What a nanobody needs to hold sigma region 4: a walk through one design series

The target is a bacterial protein containing a sigma-70 region 4 domain, the part of RNA polymerase sigma factors that typically recognizes the promoter's -35 element. The binder is a nanobody, a single antibody domain that meets its target mainly through three loops, CDR1 to CDR3. The site is a largely helical surface with a greasy middle and charged or polar residues around it. Every structure and every binding effect described here is computed by a model; none of it has been measured in an experiment.

Target sequence: MDTVGAELHAFLIQLGKKPDCVSHKTAHYVEHILHLLSADDEETLLHFYGIFGHRQETLKSLADERKISMEELAAQIAKHLRQLAITPEWQMVKNLIHPQ

Starting nanobody sequence: QVQLQESGGGLVQAGGSLTLSCAVSGLTFSKYNMGWFRQAPGKEREFVAAIRRSGGSTYYTDSVKGRFTISRDNAKNTVFLQMNSLKPEDTAVYYCAALYLDWEALLRRLNFYDYWGQGTQVTVSS

In silico complex, binder last:
């Protein structure tokens, strides 16, 4: 994992584990950030991290469903995280998220 | 076709040692991080140890540090868990698991592991 997406990645993992770790307002902003992706790419992240009511799925499970290799899907997820991590929207969310 | 097969479990007295092995087939072993997890009766499965695919970085839950050592042999497609100074609290079914994504934050998180073994019982008597 490169460093550009690392904070977003860590946040999404925590959100999947403990959905109430952020306020409802902050959760709304995070959901908005995911909408910057195409619907298919957003759905991939929702299931990989198990957030916003979606069942968490492993890389293997998602890759099988999408009929692509785990290598290809891993690269897609990393790309999406980098794309979102450079947005002003993510920078705003970072200012709202206090260390837990 | 992917198989993770644990072995080496058994009954041992407190203070004793065991070596667990996990033979892996059906995947390119050198591309996977490997972890050991355990589940005691009535408890949730918990992280024990992980080793990155490079073999250079290892991670342990606090209760086993200094007593357990994870290692891997890519030529034999096998990951090992050397367990020394065993305590009754170490009694559990031990599972090996494989994780494709080489992302440090995932190594301790059982939900992200892609493949799982069936488990081997370790029982430590007082």
């Amino acid at each position: 994992m490169d460093t550009v997406g690392a904070e977003l990645h860590a946040f999404l993992i925590q959100l999947g584990k403990k959905p109430d770790c952020v306020s409802h307002k902050t959760a709304h902003y995070v959901e908005h950030i995911l909408h910057l992706l195409s619907a298919d790419d957003e759905e991939t992240l929702l299931h990989f991290y198990g957030i916003f009511g979606h069942r968490q799925e492993t890389l293997k499970s998602l890759a099988d469903e999408r009929k692509i290799s785990m290598e290809e899907l891993a690269a897609q997820i990393a790309k999406h995280l980098r794309q979102l991590a450079i947005t002003p929207e993510w920078q705003m969310v970072k200012n709202l998220i206090h260390p837990q | 076709q992917v198989q993770l097969q644990e072995s080496g479990g058994g009954l041992v007295q407190a203070g004793g040692s065991l070596t667990l092995s996990c033979a892996v087939s059906g995947l390119t072993f050198s591309k996977y991080n490997m972890g050991w997890f355990r589940q005691a009766p009535g408890k949730e499965r918990e992280f024990v140890a992980a080793i990155r695919r490079s073999g250079g970085s290892t991670y342990y839950t606090d209760s086993v540090k200094g007593r357990f050592t994870i290692s891997r042999d890519n030529a034999k497609n096998t990951v090992f868990l050397q367990m020394n100074s065993l305590k009754p609290e170490d009694t559990a079914v031990y599972y090996c698991a494989a994780l494709y994504l080489d992302w440090e934050a995932l190594l301790r998180r059982l939900n992200f592991y892609d493949y799982w073994g069936q488990g081997t019982q370790v029982t430590v008597s007082s």

Residues are numbered sequentially along each chain shown, so the nanobody numbers are not a standard antibody scheme.

On the target, the apolar surface includes Ile13, Phe48, Leu59, Met70, Ala74, Ile77, Ala78 and Leu81. Around it lie His9, Lys17, Gln56, Lys60 and Glu71. The starting nanobody covers this surface almost entirely with CDR3. Its Leu101 sits against Phe48, Leu59 and Ala74, its Trp103 spreads over Met1, His9, Ile77, Ala78 and Leu81, and its Asp114 hydrogen-bonds to the target's backbone at Leu59 and Lys60. Each variant below is compared with the best design so far, which at first is this starting nanobody.

The first variant is Leu101His, in CDR3. The old leucine touches the target's Phe48, Leu59 and Ala74, all apolar. The variant is far inferior by the score, and the starting design stays in place. The model finds no placement for it that it trusts, so there are no new contacts to read. A likely reason is polarity: histidine is a poorer match than leucine for three greasy neighbors.

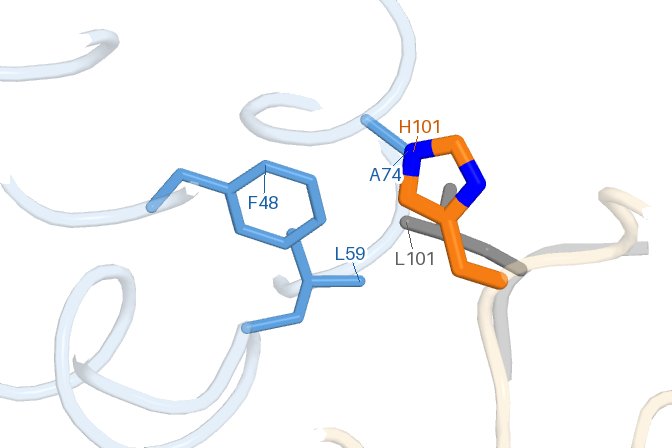
Close-up of Leu101His near the target's Phe48, Leu59 and Ala74, with the old side chain in gray, the new one in orange and the target's residues in blue. Here and below, any dashes link polar atoms that lie close in one sampled model; some don't hold up in repeat predictions, and the text doesn't count them.

Next come two swaps together, Tyr32Phe in CDR1 and Tyr100Phe in CDR3. Tyr32 makes only slight contact with the target's Met70, while Tyr100 lies against Leu59, Met70 and Glu71. Each swap removes a hydroxyl and keeps the ring. Predicted binding is stronger, and this pair becomes the best design so far. Phe32 now rests properly on Met70, Phe100 keeps its predecessor's contacts, and the binder's Lys31 gains a salt bridge with the target's Glu71. A less polar ring at 32 may suit Met70, but this variant cannot divide the credit between the two swaps.

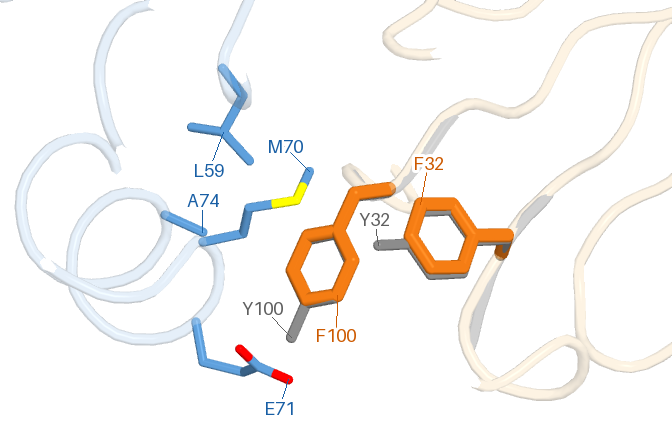
Close-up of Tyr32Phe + Tyr100Phe with the target's Leu59, Met70, Glu71 and Ala74.

The following variant is Phe32Tyr + Trp103Leu. The first swap restores the original CDR1 tyrosine in place of the phenylalanine on Met70. The second shortens the CDR3 tryptophan that covers Met1, His9, Ile77, Ala78 and Leu81. The variant scores far below the best design so far, which is kept. Tyr32 falls back to slight contact with Met70, and Leu103 reaches only His9. Losing the large tryptophan surface probably matters, though the two swaps are not separated.

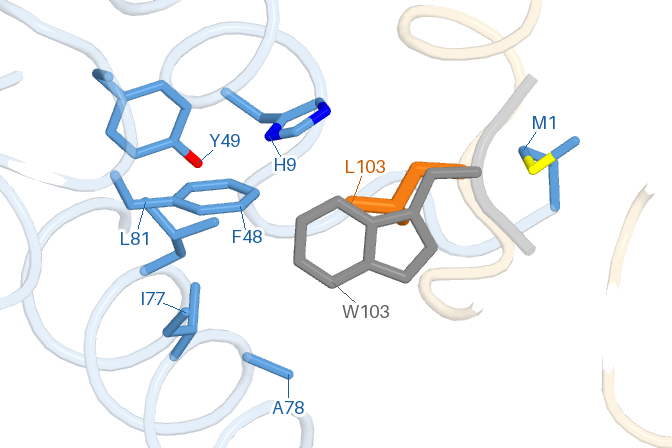
Close-up of Trp103Leu, with the target's Met1, His9, Ile77, Ala78 and Leu81 among the residues drawn.

Now Asp114Phe, late in CDR3. The aspartate's side chain hydrogen-bonds to the target's backbone at Leu59 and Lys60, and it also touches Lys60 and Met70. What might a large ring do here? The model makes this variant far less likely to bind, and Asp114 remains. It offers no reliable placement for the phenylalanine. The plain inference is that phenylalanine cannot replace the aspartate's side-chain hydrogen bonds or its negative charge beside Lys60.

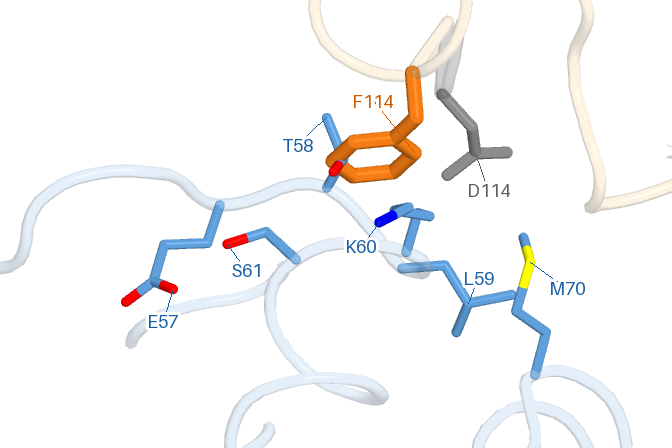
Close-up of Asp114Phe laid onto the earlier design's pose, with the target's Leu59, Lys60 and Met70 among the residues drawn.

Two neighbors in CDR3 change next: Ala105Phe + Leu106Tyr. Ala105 only grazes the target's His9 and Ile13, whereas Leu106 sits firmly against both. The pair is predicted to diminish binding severely, so it is not carried forward. The modelled complex is too uncertain to show where either ring goes. Two much larger side chains may be hard to fit here, but which one does the harm is unresolved.

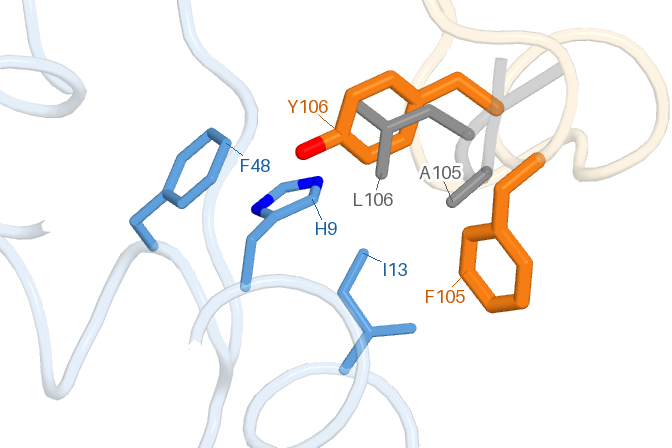
Close-up of Ala105Phe + Leu106Tyr with the target's His9, Ile13 and Phe48.

The next variant, Trp103Thr + Tyr113Gln, also falls within CDR3. Trp103 has the broad contact already described, from Met1 to Leu81, while Tyr113 has a marginal contact with the target's Thr58. By the score it is far inferior, and the best design so far is unchanged. No dependable pose emerges for either new residue. Threonine is much smaller than tryptophan and could not cover the same surface, which is the likelier problem, though Tyr113Gln may contribute.

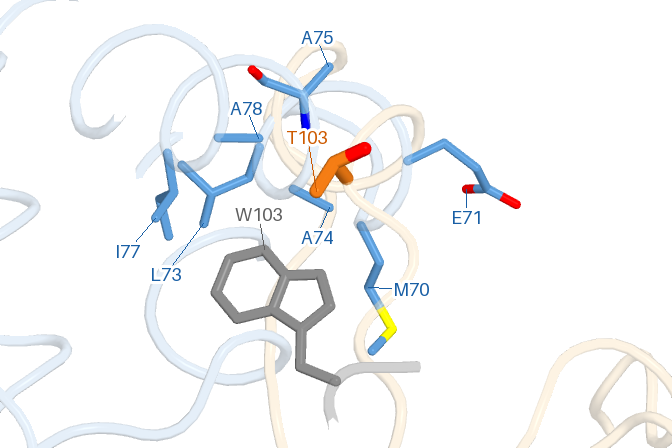
Close-up of Trp103Thr laid onto the earlier design's pose, with the target's Ala74, Ile77 and Ala78 among the residues drawn.

At position 105 comes a single swap, Ala105Glu. The alanine has only that light contact with His9 and Ile13. The variant is superior by the score and becomes the best design so far. Glu105 now lies against the target's His9. The longer side chain probably helps by reaching a residue that alanine hardly used.

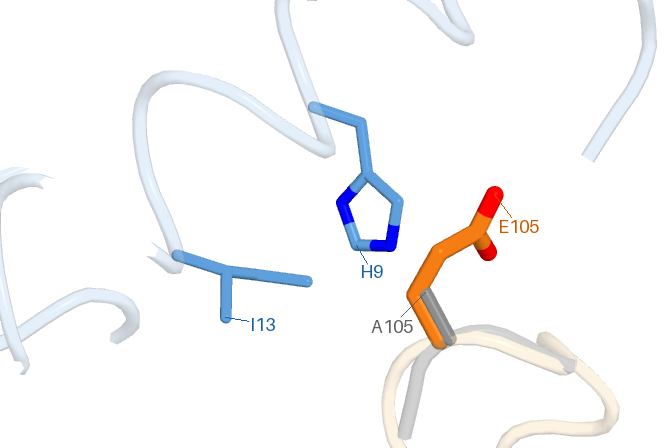
Close-up of Ala105Glu with the target's His9 and Ile13.

From that design, the next variant is Glu105Pro + Arg109Gln. Glu105 touches His9, and Arg109, further along CDR3, lies against the target's Lys17 despite their like charges. Predicted binding is about level, so the existing design is retained. Pro105 still touches His9, while Gln109 leaves Lys17 and contacts Ile13 instead. Removing a like charge could help, but any such gain may be hidden by the other swap.

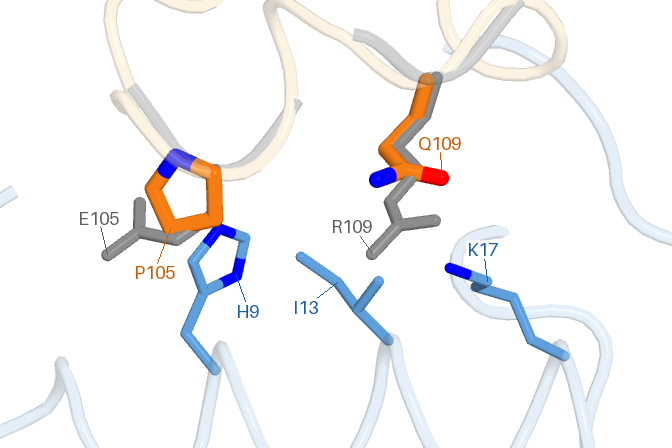
Close-up of Glu105Pro + Arg109Gln with the target's His9, Ile13 and Lys17.

Attention returns to the end of CDR3 with Asp114Ile + Tyr115Leu. Asp114 still supplies its hydrogen bonds to the backbone of Leu59 and Lys60, and Tyr115 rests on Lys60. The variant scores far below the best design so far and is set aside. Its placement on the target is not trustworthy, so new contacts cannot be described. Isoleucine, like phenylalanine before it, lacks the aspartate's charge and hydrogen-bonding side chain; what Tyr115Leu adds is unknown.

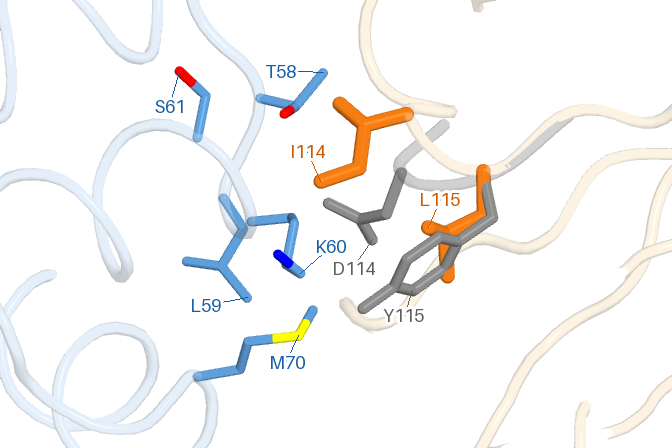
Close-up of Asp114Ile + Tyr115Leu laid onto the earlier design's pose, with the target's Leu59, Lys60 and Met70 among the residues drawn.

Asp114Pro tests the same position alone, with a smaller side chain than phenylalanine. The aspartate's contacts are as before: the backbone of Leu59 and Lys60, plus the side chains of Lys60 and Met70. This variant is far less likely to bind, by the model, and Asp114 stays. Again the pose is unreliable. Proline also lacks the side-chain hydrogen bonds, which is the simplest reason shared by all three replacements.

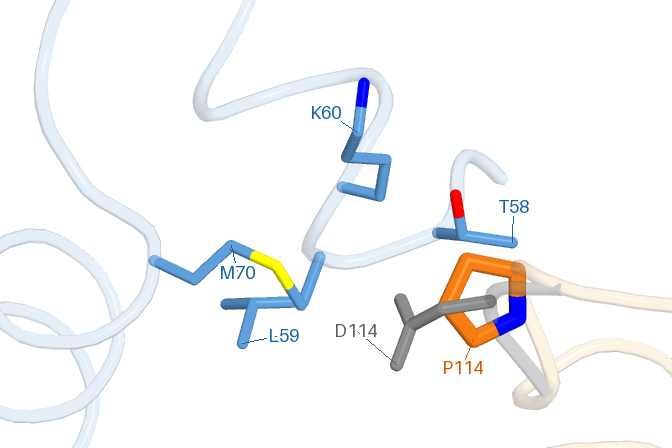
Close-up of Asp114Pro laid onto the earlier design's pose with the target's Thr58, Leu59, Lys60 and Met70.

Asn33Ala moves to CDR1, to a residue with no steady contact with the target. The score hardly moves, and the swap is not carried forward. Ala33 makes no steady contact either. Elsewhere, the hydrogen bond from the backbone of the binder's Asn111 to the target's Gln56 disappears, which suggests that this bond is not decisive in the prediction.

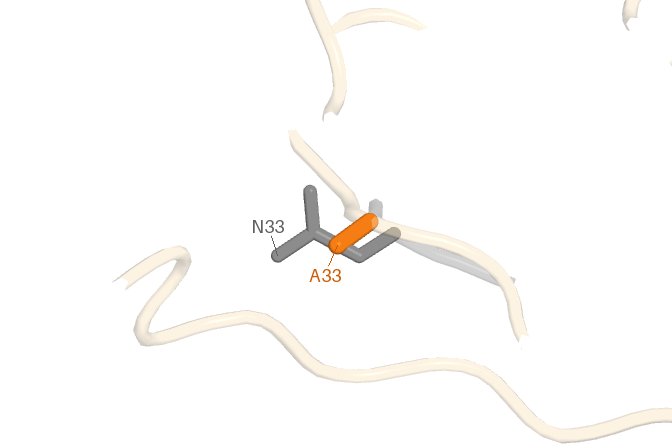
Close-up of Asn33Ala, where no target residue is close enough to be drawn.

Asn111 itself changes in the next variant, Asn111Glu. In the best design so far, this CDR3 residue meets the target's Gln56 through a backbone hydrogen bond. The swap is neither better nor worse by the score, to any clear degree, and asparagine is kept. Glu111 retains the backbone bond and adds side-chain contact with Gln56. The extra contact brings no evident predicted gain.

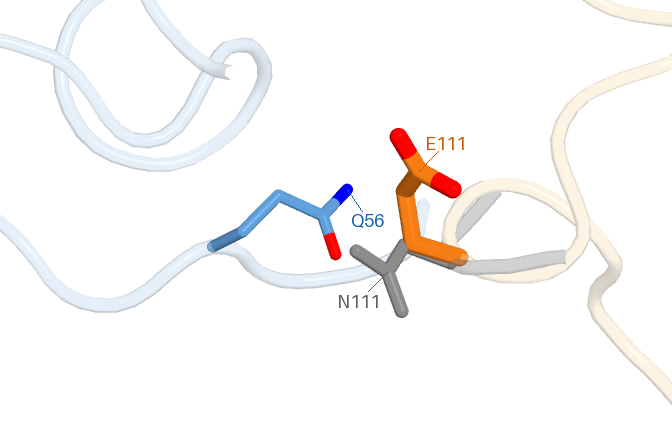
Close-up of Asn111Glu with the target's Gln56.

Then come Lys31Met in CDR1 and Phe100Arg in CDR3, together. Lys31 forms the salt bridge with the target's Glu71, and Phe100 lies on Leu59, Met70 and Glu71. The charge is, in effect, moved from one loop to the other. Predicted binding is far weaker, and both original residues stay. Met31 has no steady contact, while Arg100 keeps the old neighbors and makes its own salt bridge with Glu71. That new bridge evidently does not rescue the score; a charged side chain may suit apolar Leu59 and Met70 poorly.

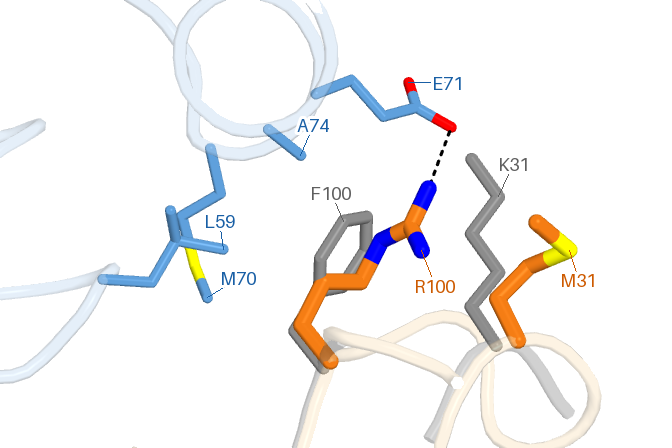
Close-up of Lys31Met + Phe100Arg with the target's Leu59, Met70, Glu71 and Ala74.

Phe100Tyr restores the starting residue at that position. Phe100 touches Leu59, Met70 and Glu71, and the swap adds only a hydroxyl. The variant is on a par with the best design so far, which is retained. Tyr100 keeps all three contacts, but the Lys31 salt bridge with Glu71 is lost. Either aromatic ring seems acceptable here, and the salt bridge does not look essential to the score.

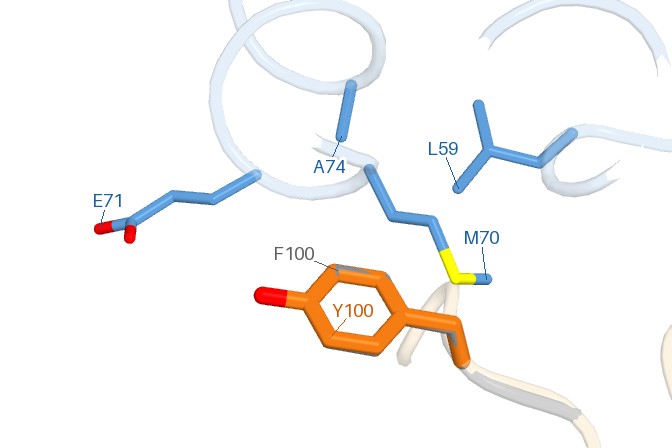
Close-up of Phe100Tyr with the target's Leu59, Met70, Glu71 and Ala74.

The next pair is Asn33Ala + Arg109Leu. Asn33 has no steady contact with the target, while Arg109 lies against Lys17, positive beside positive. The model predicts a boost in binding, and the pair becomes the best design so far. Leu109 still touches Lys17, now without the like charge, which is a plausible source of the gain. Asn33Ala alone was about level, so the improvement points toward Arg109Leu or the combination. It comes even though Leu101 loses its contact with Leu59 and Asp114 its contact with Met70.

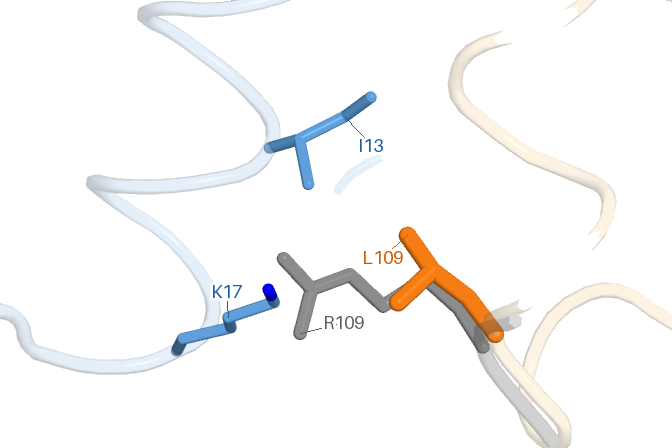
Close-up of Arg109Leu with the target's Ile13 and Lys17.

Building on that design, a variant combines Glu105Val with Tyr113His. Glu105 touches the target's His9, and Tyr113 is only marginally in contact with Thr58. The result is far inferior by the score, and neither swap is carried forward. The modelled pose is too doubtful to interpret. Nothing in the contacts explains so large a drop, or says which swap causes it.

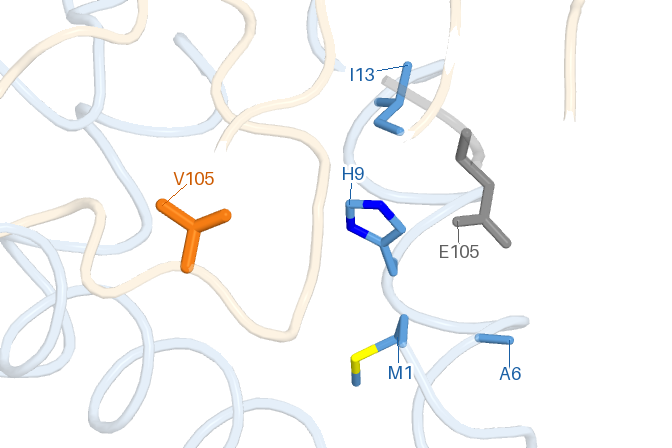
Close-up of Glu105Val laid onto the earlier design's pose with the target's Met1, Ala6, His9 and Ile13.

Leu106Phe + Tyr115Gln follows. Leu106 sits against His9 and Ile13, and Tyr115 against Lys60. The pair scores far below the best design so far, which stands. Once more no placement can be trusted. A ring larger than leucine may crowd position 106, in keeping with the earlier tyrosine result, but both tests included a second swap.

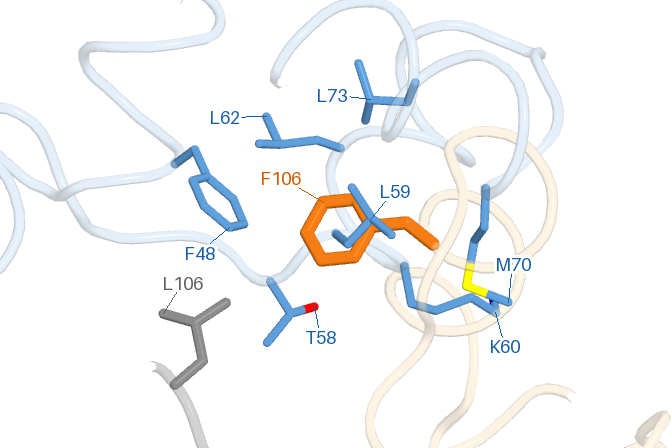
Close-up of Leu106Phe laid onto the earlier design's pose, with the target's Phe48, Leu59 and Met70 among the residues drawn.

Phe100Arg now appears by itself. In this design Phe100 touches Leu59, Met70, Glu71 and also Ala74. The variant is predicted to diminish binding greatly, and Phe100 remains. There is no credible pose to examine. Here arginine alone is enough to spoil the prediction, which fits a need for an uncharged ring against this mostly apolar patch.

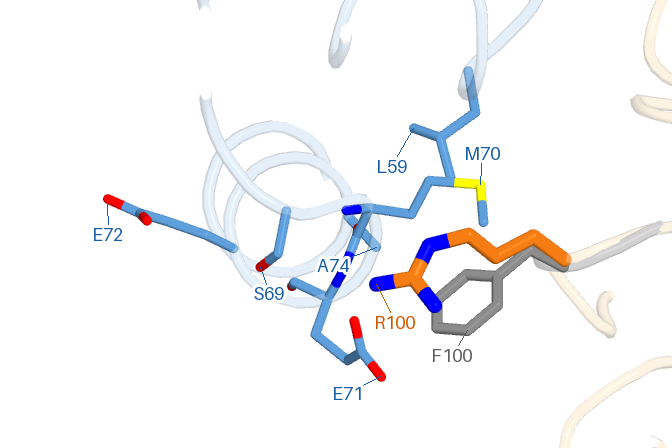
Close-up of Phe100Arg laid onto the earlier design's pose, with the target's Leu59, Met70, Glu71 and Ala74 among the residues drawn.

The overall best is therefore the design carrying Tyr32Phe, Asn33Ala, Tyr100Phe, Ala105Glu and Arg109Leu. It is far superior to the starting nanobody by the score, with a confidently modelled interface.

Final nanobody sequence: QVQLQESGGGLVQAGGSLTLSCAVSGLTFSKFAMGWFRQAPGKEREFVAAIRRSGGSTYYTDSVKGRFTISRDNAKNTVFLQMNSLKPEDTAVYYCAALFLDWEELLRLLNFYDYWGQGTQVTVSS

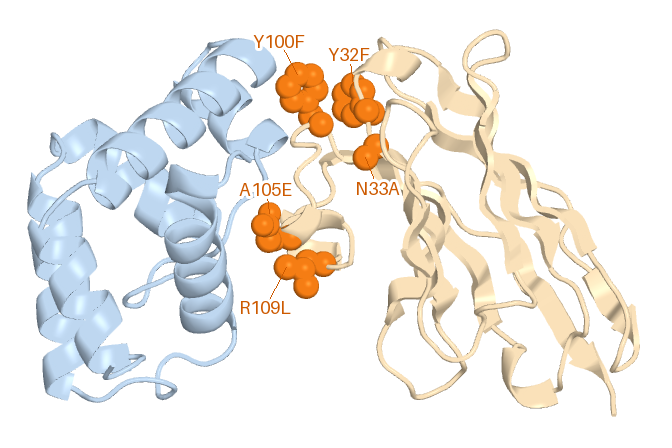
The whole final complex, with the target in pale blue, the binder in pale orange and the side chains that differ from the start as orange spheres.

What, then, does this target want from a binder? The predictions favor an apolar core from CDR3. They favor leucine at 101 over histidine, facing Phe48 and Ala74, and an aromatic ring at 100, where phenylalanine and tyrosine score alike and arginine fares badly. Tryptophan at 103 appears valuable for its broad cover from Met1 to Leu81; leucine and threonine both did far worse there, though each came with another swap. Leucine at 106 is favored beside His9 and Ile13, with the same caution about its aromatic replacements.

The clearest polar requirement is aspartate at 114, hydrogen-bonding to the target's backbone at Leu59 and Lys60. Phenylalanine and proline each failed by prediction when tested alone, and isoleucine did so in a pair. Tyrosine at 115, resting on Lys60, is best left in place, though its own contribution was never isolated.

Around the edge, the predictions favor glutamate over alanine at 105, where it reaches His9. They also lean toward leucine at 109, avoiding a positive charge beside Lys17. Phenylalanine at 32 makes better contact with Met70 than tyrosine does, but its separate effect is unproven. Position 33 tolerates alanine, and position 111 accepts asparagine or glutamate near Gln56. The Lys31 salt bridge with Glu71 looks like a possible extra, not a substitute for the apolar core.